The target was a phage tail assembly protein from Caulobacteraceae, or possibly a single domain of it.

Target sequence: MAQVTLKKTIHHDGKAWTVVDFDPSLGALETFQEAVMAGGNEIKAMIELIAADGDTPIEVVRKMRQSDLEAAMAEVKQLDPLPSSTGSSPVPTGEGGEPSLPIRHTS

Starting nanobody (VHH): QVQLVESGGGLVQAGGSLRLSCAASGRTSSIFATGWFRQAPGKEREFVAAIIWNLGVTYYADSVKGRFTISRDNAKNTVYLQMNSLKPEDTAVYYCAARLQLSDNAFAPEAYDYWGQGTQVTVSS

Co-folded model of the target and the binder:
């Protein structure tokens, strides 16, 4: 369960929201990916992710500040999402690309 | 303060493969996403692929989907672009870019805060 304490209380339909709870599944993360790929909008996709797997009405989630949406993304990280090296696409492991090119390094 | 260094570019025959690397240094814990863009002569810089660091979620341009794979090594601050089934149309300078936050336009170069210097990929027919 991911939980975000809102920096600013949201009022909707006579109720005050100070905390947003949600519990995203792996399937919800795939839906998030698909939504972003359709239009590039991670903010919209995150709003839909929070609303889909929680008790918070989407109208409340749409009123969240971006900083609170970013805090919510950090809480999803704590749920051990998909490993970064094992994306859904087939990944050939053969390395033909070791170059002898000069390495450019800036610090 | 993030620095990005690309490597792995070069000349390759059509149908071949290359693997690009993007090594990040500096305040890398602030990176939300790393993307690859490319620019052919006389063309605008176009989105290729991106990965969200903490989620592992990936995005691909339609033109490379199924041929290119973006990945990240969690133990290193390095993002890879595996490019398979290369075509002459893939010839471009490839740029690694990073952004520190969510974006409402994740495929736009304007969403990215830090850029590498680019690496040339040339695919001969």
């Amino acid at each position: 369960m991911a939980q975000v304490t809102l920096k600013k209380t949201i009022h909707h339909d006579g109720k005050a929201w100070t905390v947003v709870d949600f519990d995203p599944s792996l399937g919800a993360l795939e839906t998030f990916q698909e939504a972003v790929m359709a239009g590039g909008n991670e903010i919209k996709a995150m709003i839909e992710l929070i609303a889909a797997d929680g008790d918070t009405p989407i109208e409340v989630v749409r009123k969240m500040r971006q900083s609170d949406l970013e805090a919510a993304m950090a809480e999803v990280k704590q749920l051990d999402p998909l490993p970064s090296s094992t994306g859904s696409s087939p990944v050939p492991t053969g390395e033909g690309g070791e170059p002898s090119l000069p390495i450019r390094h800036t610090s | 303060q993030v620095q990005l260094v690309e490597s792995g570019g070069g000349l390759v025959q059509a149908g071949g493969s290359l693997r690009l690397s993007c090594a990040a240094s500096g305040r890398t814990s602030s990176i939300f996403a790393t993307g690859w863009f490319r620019q052919a002569p006389g063309k605008e810089r176009e989105f290729v692929a991106a990965i969200i660091w903490n989620l592992g979620v990936t995005y691909y341009a339609d033109s490379v989907k199924g041929r290119f794979t973006i990945s990240r090594d969690n133990a290193k601050n390095t993002v890879y672009l595996q490019m398979n089934s290369l075509k002459p149309e893939d010839t471009a300078v490839y740029y690694c870019a990073a952004r520190l936050q969510l974006s409402d336009n994740a495929f736009a170069p304007e969403a990215y805060d830090y850029w590498g210097q680019g690496t040339q990929v040339t695919v001969s027919s």

The site on the target was largely helical. Leu29, Phe32, Val36, Met37, Met46, Leu69 and Met73 offered hydrophobic surface, interspersed with polar Gln33 and Gln66 and acidic Glu42 and Glu70, while loops contributed Gly40, Asn41 and Val76. Numbering runs sequentially along each chain and follows no antibody scheme. All structures and outcomes here were predicted by a model, and none has been tested experimentally.

With the starting nanobody as the baseline, the first mutant carried R99L in CDR3, where Arg99 formed a salt bridge with target Glu42. Predicted binding was far weaker, and the model could not place the nanobody with confidence. Leucine is shorter than arginine and uncharged, so loss of the charge pair was the likely cause.

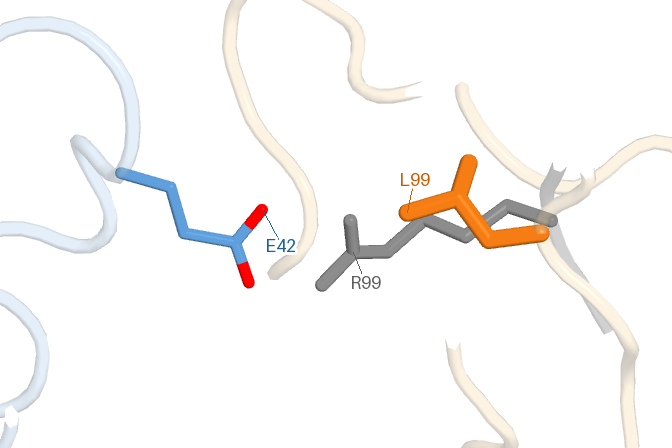
R99L overlaid on the baseline pose, with the old side chain in gray, the new one in orange and target Glu42 in blue. Here and below, any dashes link polar atoms that lie close in one sampled model; the text follows the consensus of the predictions, so the two can differ.

R99N replaced the same partner of target Glu42 with a small polar residue. This mutant scored far below the baseline and gave no reliable complex. Asparagine can donate hydrogen bonds, but polarity without arginine's reach and charge was apparently insufficient.

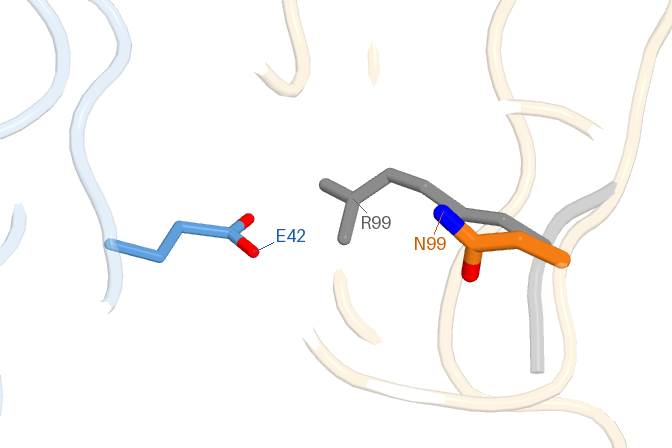
R99N overlaid on the baseline pose beside target Glu42.

D104S changed a CDR3 aspartate that only grazed target Gly40, Asn41, Glu42 and Ile43. The mutant ranked about level with the baseline and was not kept. Serine brushed the same stretch plus target Gly39, and in a shifted pose binder Asn54 traded contact with target Lys77 for a hydrogen bond to the backbone of target Met73. The aspartate's charge seemed to matter little.

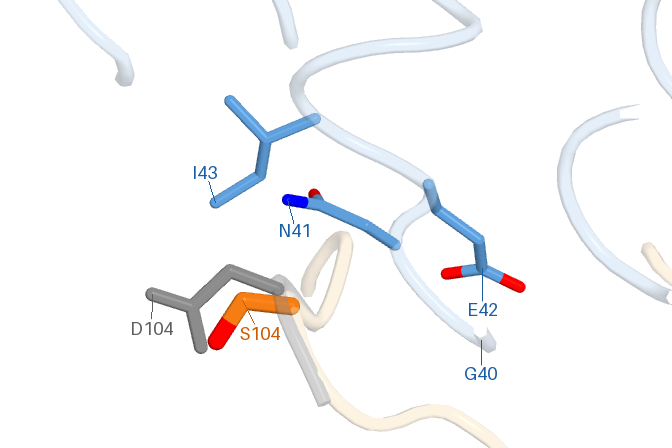
D104S with target Gly40, Asn41, Glu42 and Ile43.

R99I put a branched hydrophobic residue in place of the arginine paired with target Glu42. The edit was predicted to impair binding severely, and the binding mode became uncertain. Like leucine, isoleucine offers nothing to a carboxylate, which probably explained the result.

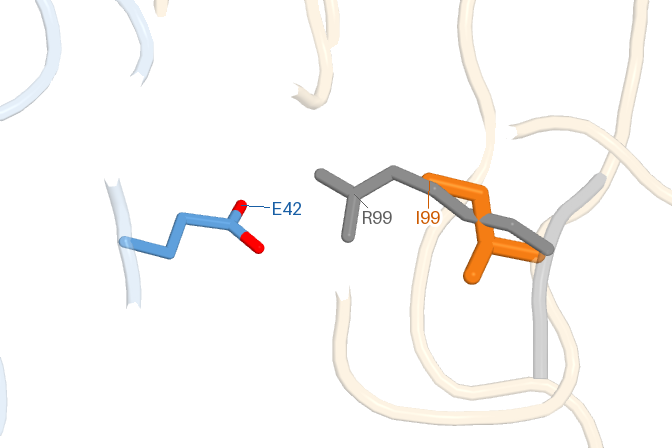
R99I superimposed on the baseline pose near target Glu42.

Q101K altered the CDR3 glutamine that rested against target Glu70. Predicted binding was essentially unchanged, so Gln101 stayed. Lysine also lay against Glu70, without forming a salt bridge, and a shift in pose brought binder Leu55 onto target Leu29. Merely placing a positive charge near an acid did not appear to be enough for a gain.

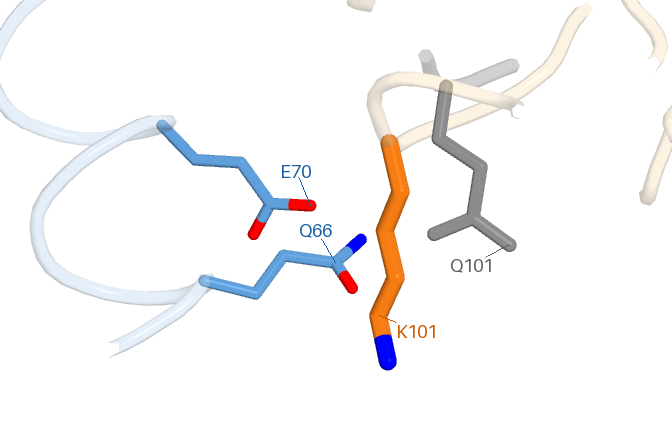
Q101K with target Gln66 and Glu70.

R99Y exchanged the arginine that bridged to target Glu42 for a large aromatic residue with a hydroxyl. It ranked far lower, with no trustworthy placement on the target. Aliphatic, amide and aromatic replacements had now all fared alike, suggesting that the positive charge, perhaps together with arginine's shape, was what counted.

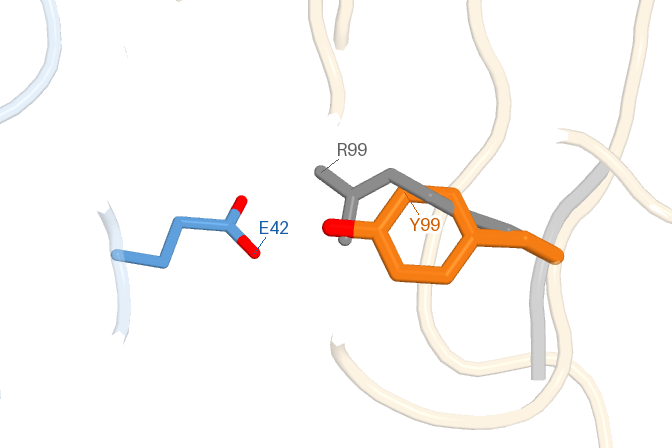
R99Y overlaid on the baseline pose next to target Glu42.

A106I enlarged a CDR3 alanine that touched target Glu42 and shared a backbone hydrogen bond with target Gly40. It was predicted to diminish binding greatly. No dependable structure emerged, but a plausible reading was that the bulky, branched side chain did not fit where the two backbones came close.

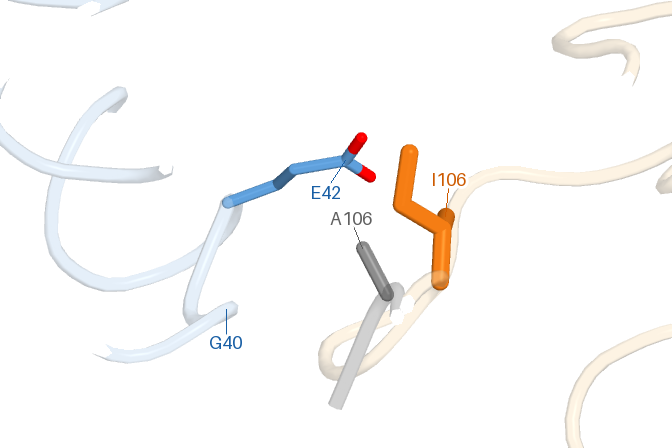
A106I superimposed on the baseline pose with target Gly40 and Glu42.

F32R edited the nanobody's own Phe32, in CDR1, which leaned on target Met73. The mutant scored about the same as the baseline and was set aside. Arginine kept the Met73 contact and engaged target Glu70 through a salt bridge and a hydrogen bond to its backbone. As the pose moved, binder Ile52 and Asn54 picked up contacts with target Met73 and binder Tyr59 met target Gln33, while binder Phe107 left target Val36. The cost of desolvating and ordering an arginine may have cancelled the new interactions.

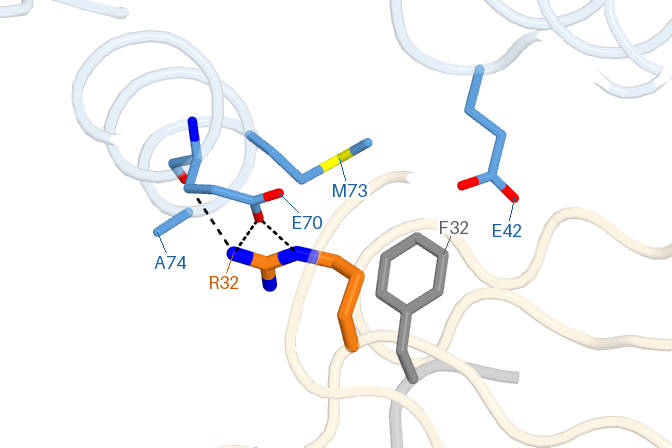
F32R with target Glu42, Glu70, Met73 and Ala74.

L102D introduced an acid at the CDR3 leucine nestled among target Glu42, Leu69, Glu70 and Met73. Predicted binding fell sharply, and the model settled on no convincing pose. Aspartate probably both gave up hydrophobic packing and was repelled by the neighboring glutamates.

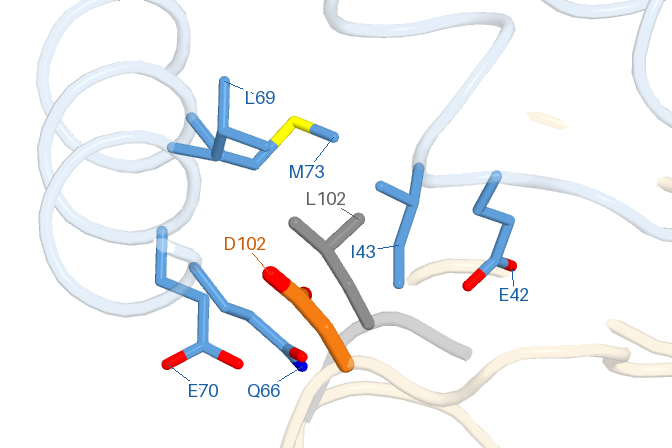
L102D overlaid on the baseline pose among target Glu42, Ile43, Gln66, Leu69, Glu70 and Met73.

N105L replaced a CDR3 asparagine whose backbone was hydrogen-bonded to that of target Gly40. The ranking hardly moved, and the baseline stood. The bond survived, as expected of a main-chain interaction. In the adjusted pose, binder Leu102 reached target Met46 and binder Asp104 met target Asn41, with no evident benefit.

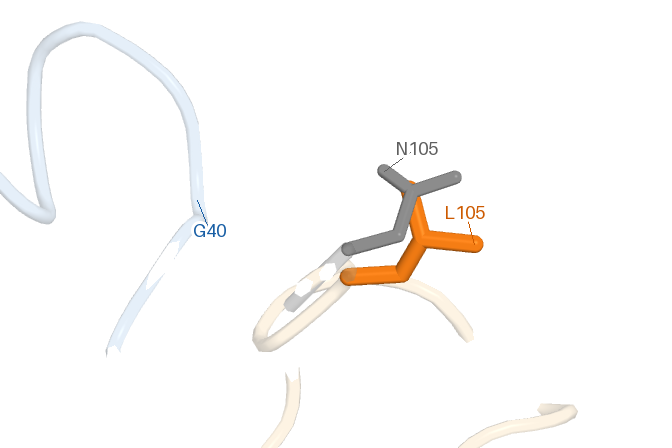
N105L beside target Gly40.

A106P placed proline at the alanine that contacted target Glu42 and bonded to the backbone of target Gly40. This edit was predicted to boost binding, and the mutant became the baseline. Proline sat against both residues, although the backbone hydrogen bond was gone. The pose shifted so that binder Leu55 and Val57 reached target Leu29 and binder Leu102 reached target Met46, while binder Phe107 lost touch with Gly40. The compact ring may have stiffened CDR3 in a suitable shape without the crowding suspected for isoleucine.

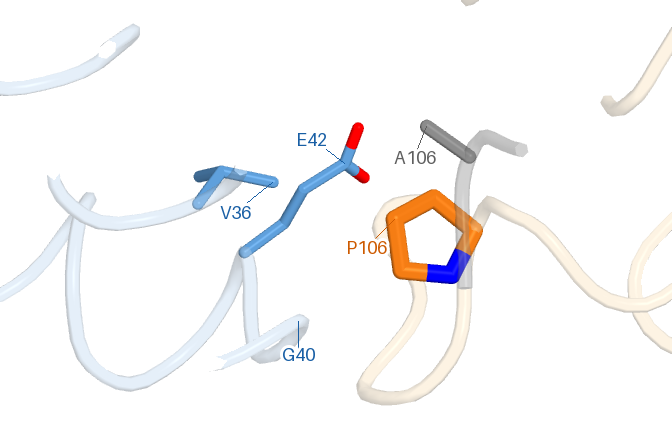
A106P with target Val36, Gly40 and Glu42.

On the baseline carrying Pro106, D104W changed the aspartate that skimmed the target from Gly40 to Ile43. The mutant scored far lower and could not be positioned reliably. Since serine had been tolerated here earlier, tryptophan's bulk was a likelier cause than the loss of charge. A residue that makes little contact can still have little room.

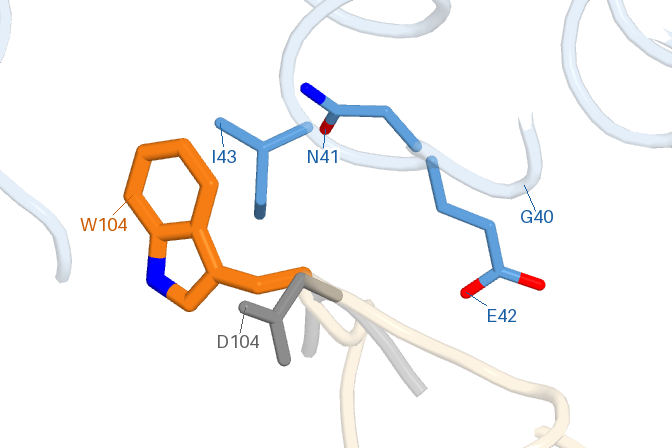
D104W with target Gly40, Asn41, Glu42 and Ile43.

V57S altered the CDR2 valine lying against target Leu29, Phe32 and Gln33. Predicted binding was weaker, and valine was retained. Of those partners, serine held only target Phe32. The pose also moved: binder Leu55 gained contact with that phenylalanine, and binder Leu102 made a backbone hydrogen bond to target Gln66 but left target Met46. A small polar side chain probably covered this mostly hydrophobic patch less well.

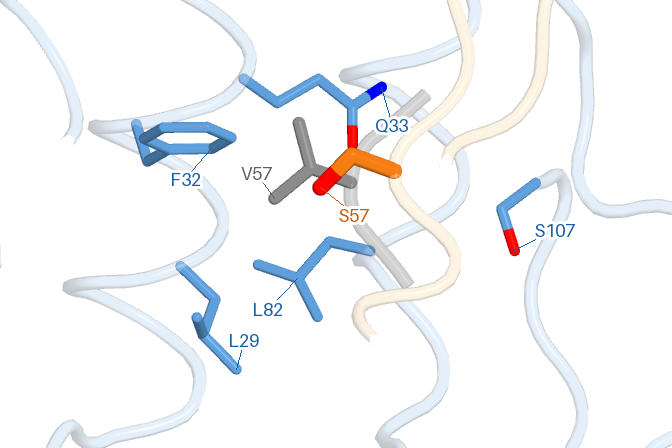
V57S with target Leu29, Phe32, Gln33, Leu82 and Ser107.

F32L swapped the CDR1 phenylalanine on target Met73 for a smaller hydrophobic residue. It ranked higher and joined A106P in the baseline. Leucine preserved the Met73 contact, and in the shifted pose binder Ile52 also met Met73, binder Leu55 met target Phe32, and binder Asn54 hydrogen-bonded to the backbone of target Val76. Removing the ring may have let CDR2 settle closer. F32R had brought some similar contacts without a gain, so leucine's advantage may have been that it carried no charge to desolvate.

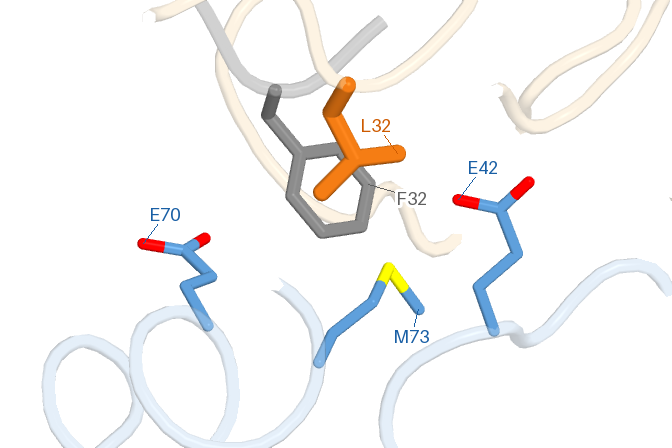
F32L with target Glu42, Glu70 and Met73.

N105K put lysine at the asparagine linked through its backbone to target Gly40. Predicted binding stayed about the same, and the edit was not carried forward. Lysine made only glancing contact with Gly40 and lacked the hydrogen bond, suggesting that neither this bond nor the asparagine side chain was essential.

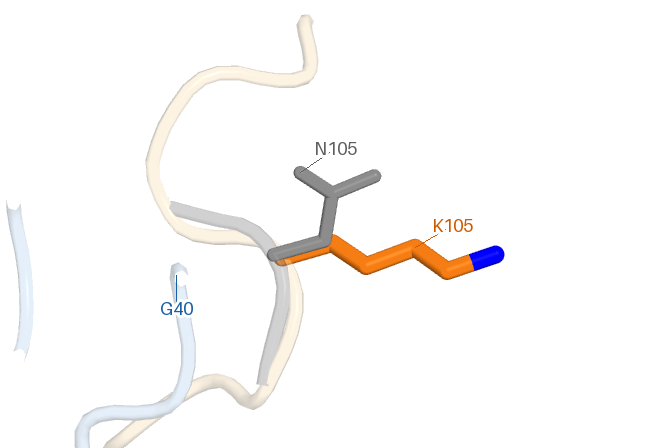
N105K beside target Gly40, with the baseline nanobody overlaid on the mutant's pose.

L102K changed the leucine that by now touched target Glu42, Met46, Leu69, Glu70 and Met73, with backbone hydrogen bonds to target Gln66 and Glu70. The mutant ranked far below the baseline and yielded no credible complex. Although lysine complements the nearby glutamates in charge, it fared as aspartate had, which pointed to a need for hydrophobic packing here.

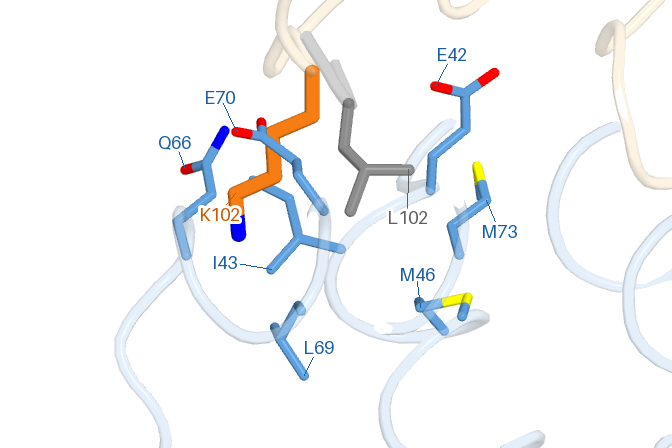
L102K overlaid on the baseline pose among target Glu42, Ile43, Met46, Gln66, Leu69, Glu70 and Met73.

The best design combined F32L and A106P. It ranked far higher than the starting nanobody, and its interface was predicted with confidence.

Final sequence: QVQLVESGGGLVQAGGSLRLSCAASGRTSSILATGWFRQAPGKEREFVAAIIWNLGVTYYADSVKGRFTISRDNAKNTVYLQMNSLKPEDTAVYYCAARLQLSDNPFAPEAYDYWGQGTQVTVSS

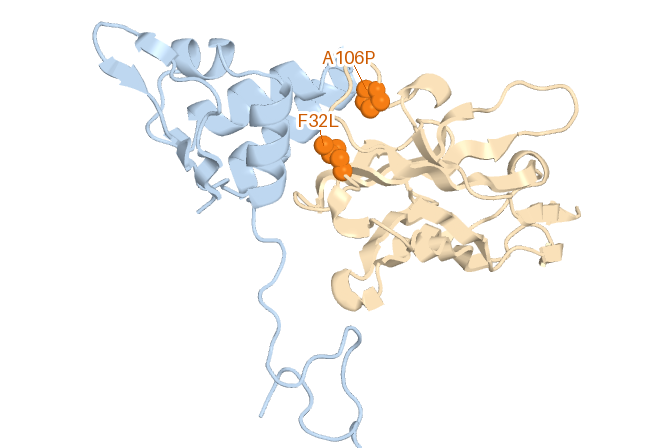
The final complex, with the target in pale blue, the nanobody in pale orange and its edited side chains, Leu32 and Pro106, as orange spheres.

Overall, the predictions favored a binder whose CDR3 gripped the region around target Glu42. That meant arginine at binder position 99 for the salt bridge and leucine at 102 against target Met46, Leu69 and Met73. Proline was preferred at binder position 106, and leucine, a medium-sized hydrophobic residue, at 32. In CDR2, hydrophobic Val57 suited the patch at target Leu29 and Phe32. Binder Ile52, Leu55, Tyr59 and Phe107 added packing, and Asn54, Thr58, Tyr59 and Ser103 added hydrogen bonds, although no edit tested their importance.

Binder positions 101 and 105 tolerated the replacements tried, and 104 accepted a small one. The predictions argued against a neutral residue at 99, either charge at 102, a bulky side chain at 104 or 106, and a small polar one at 57.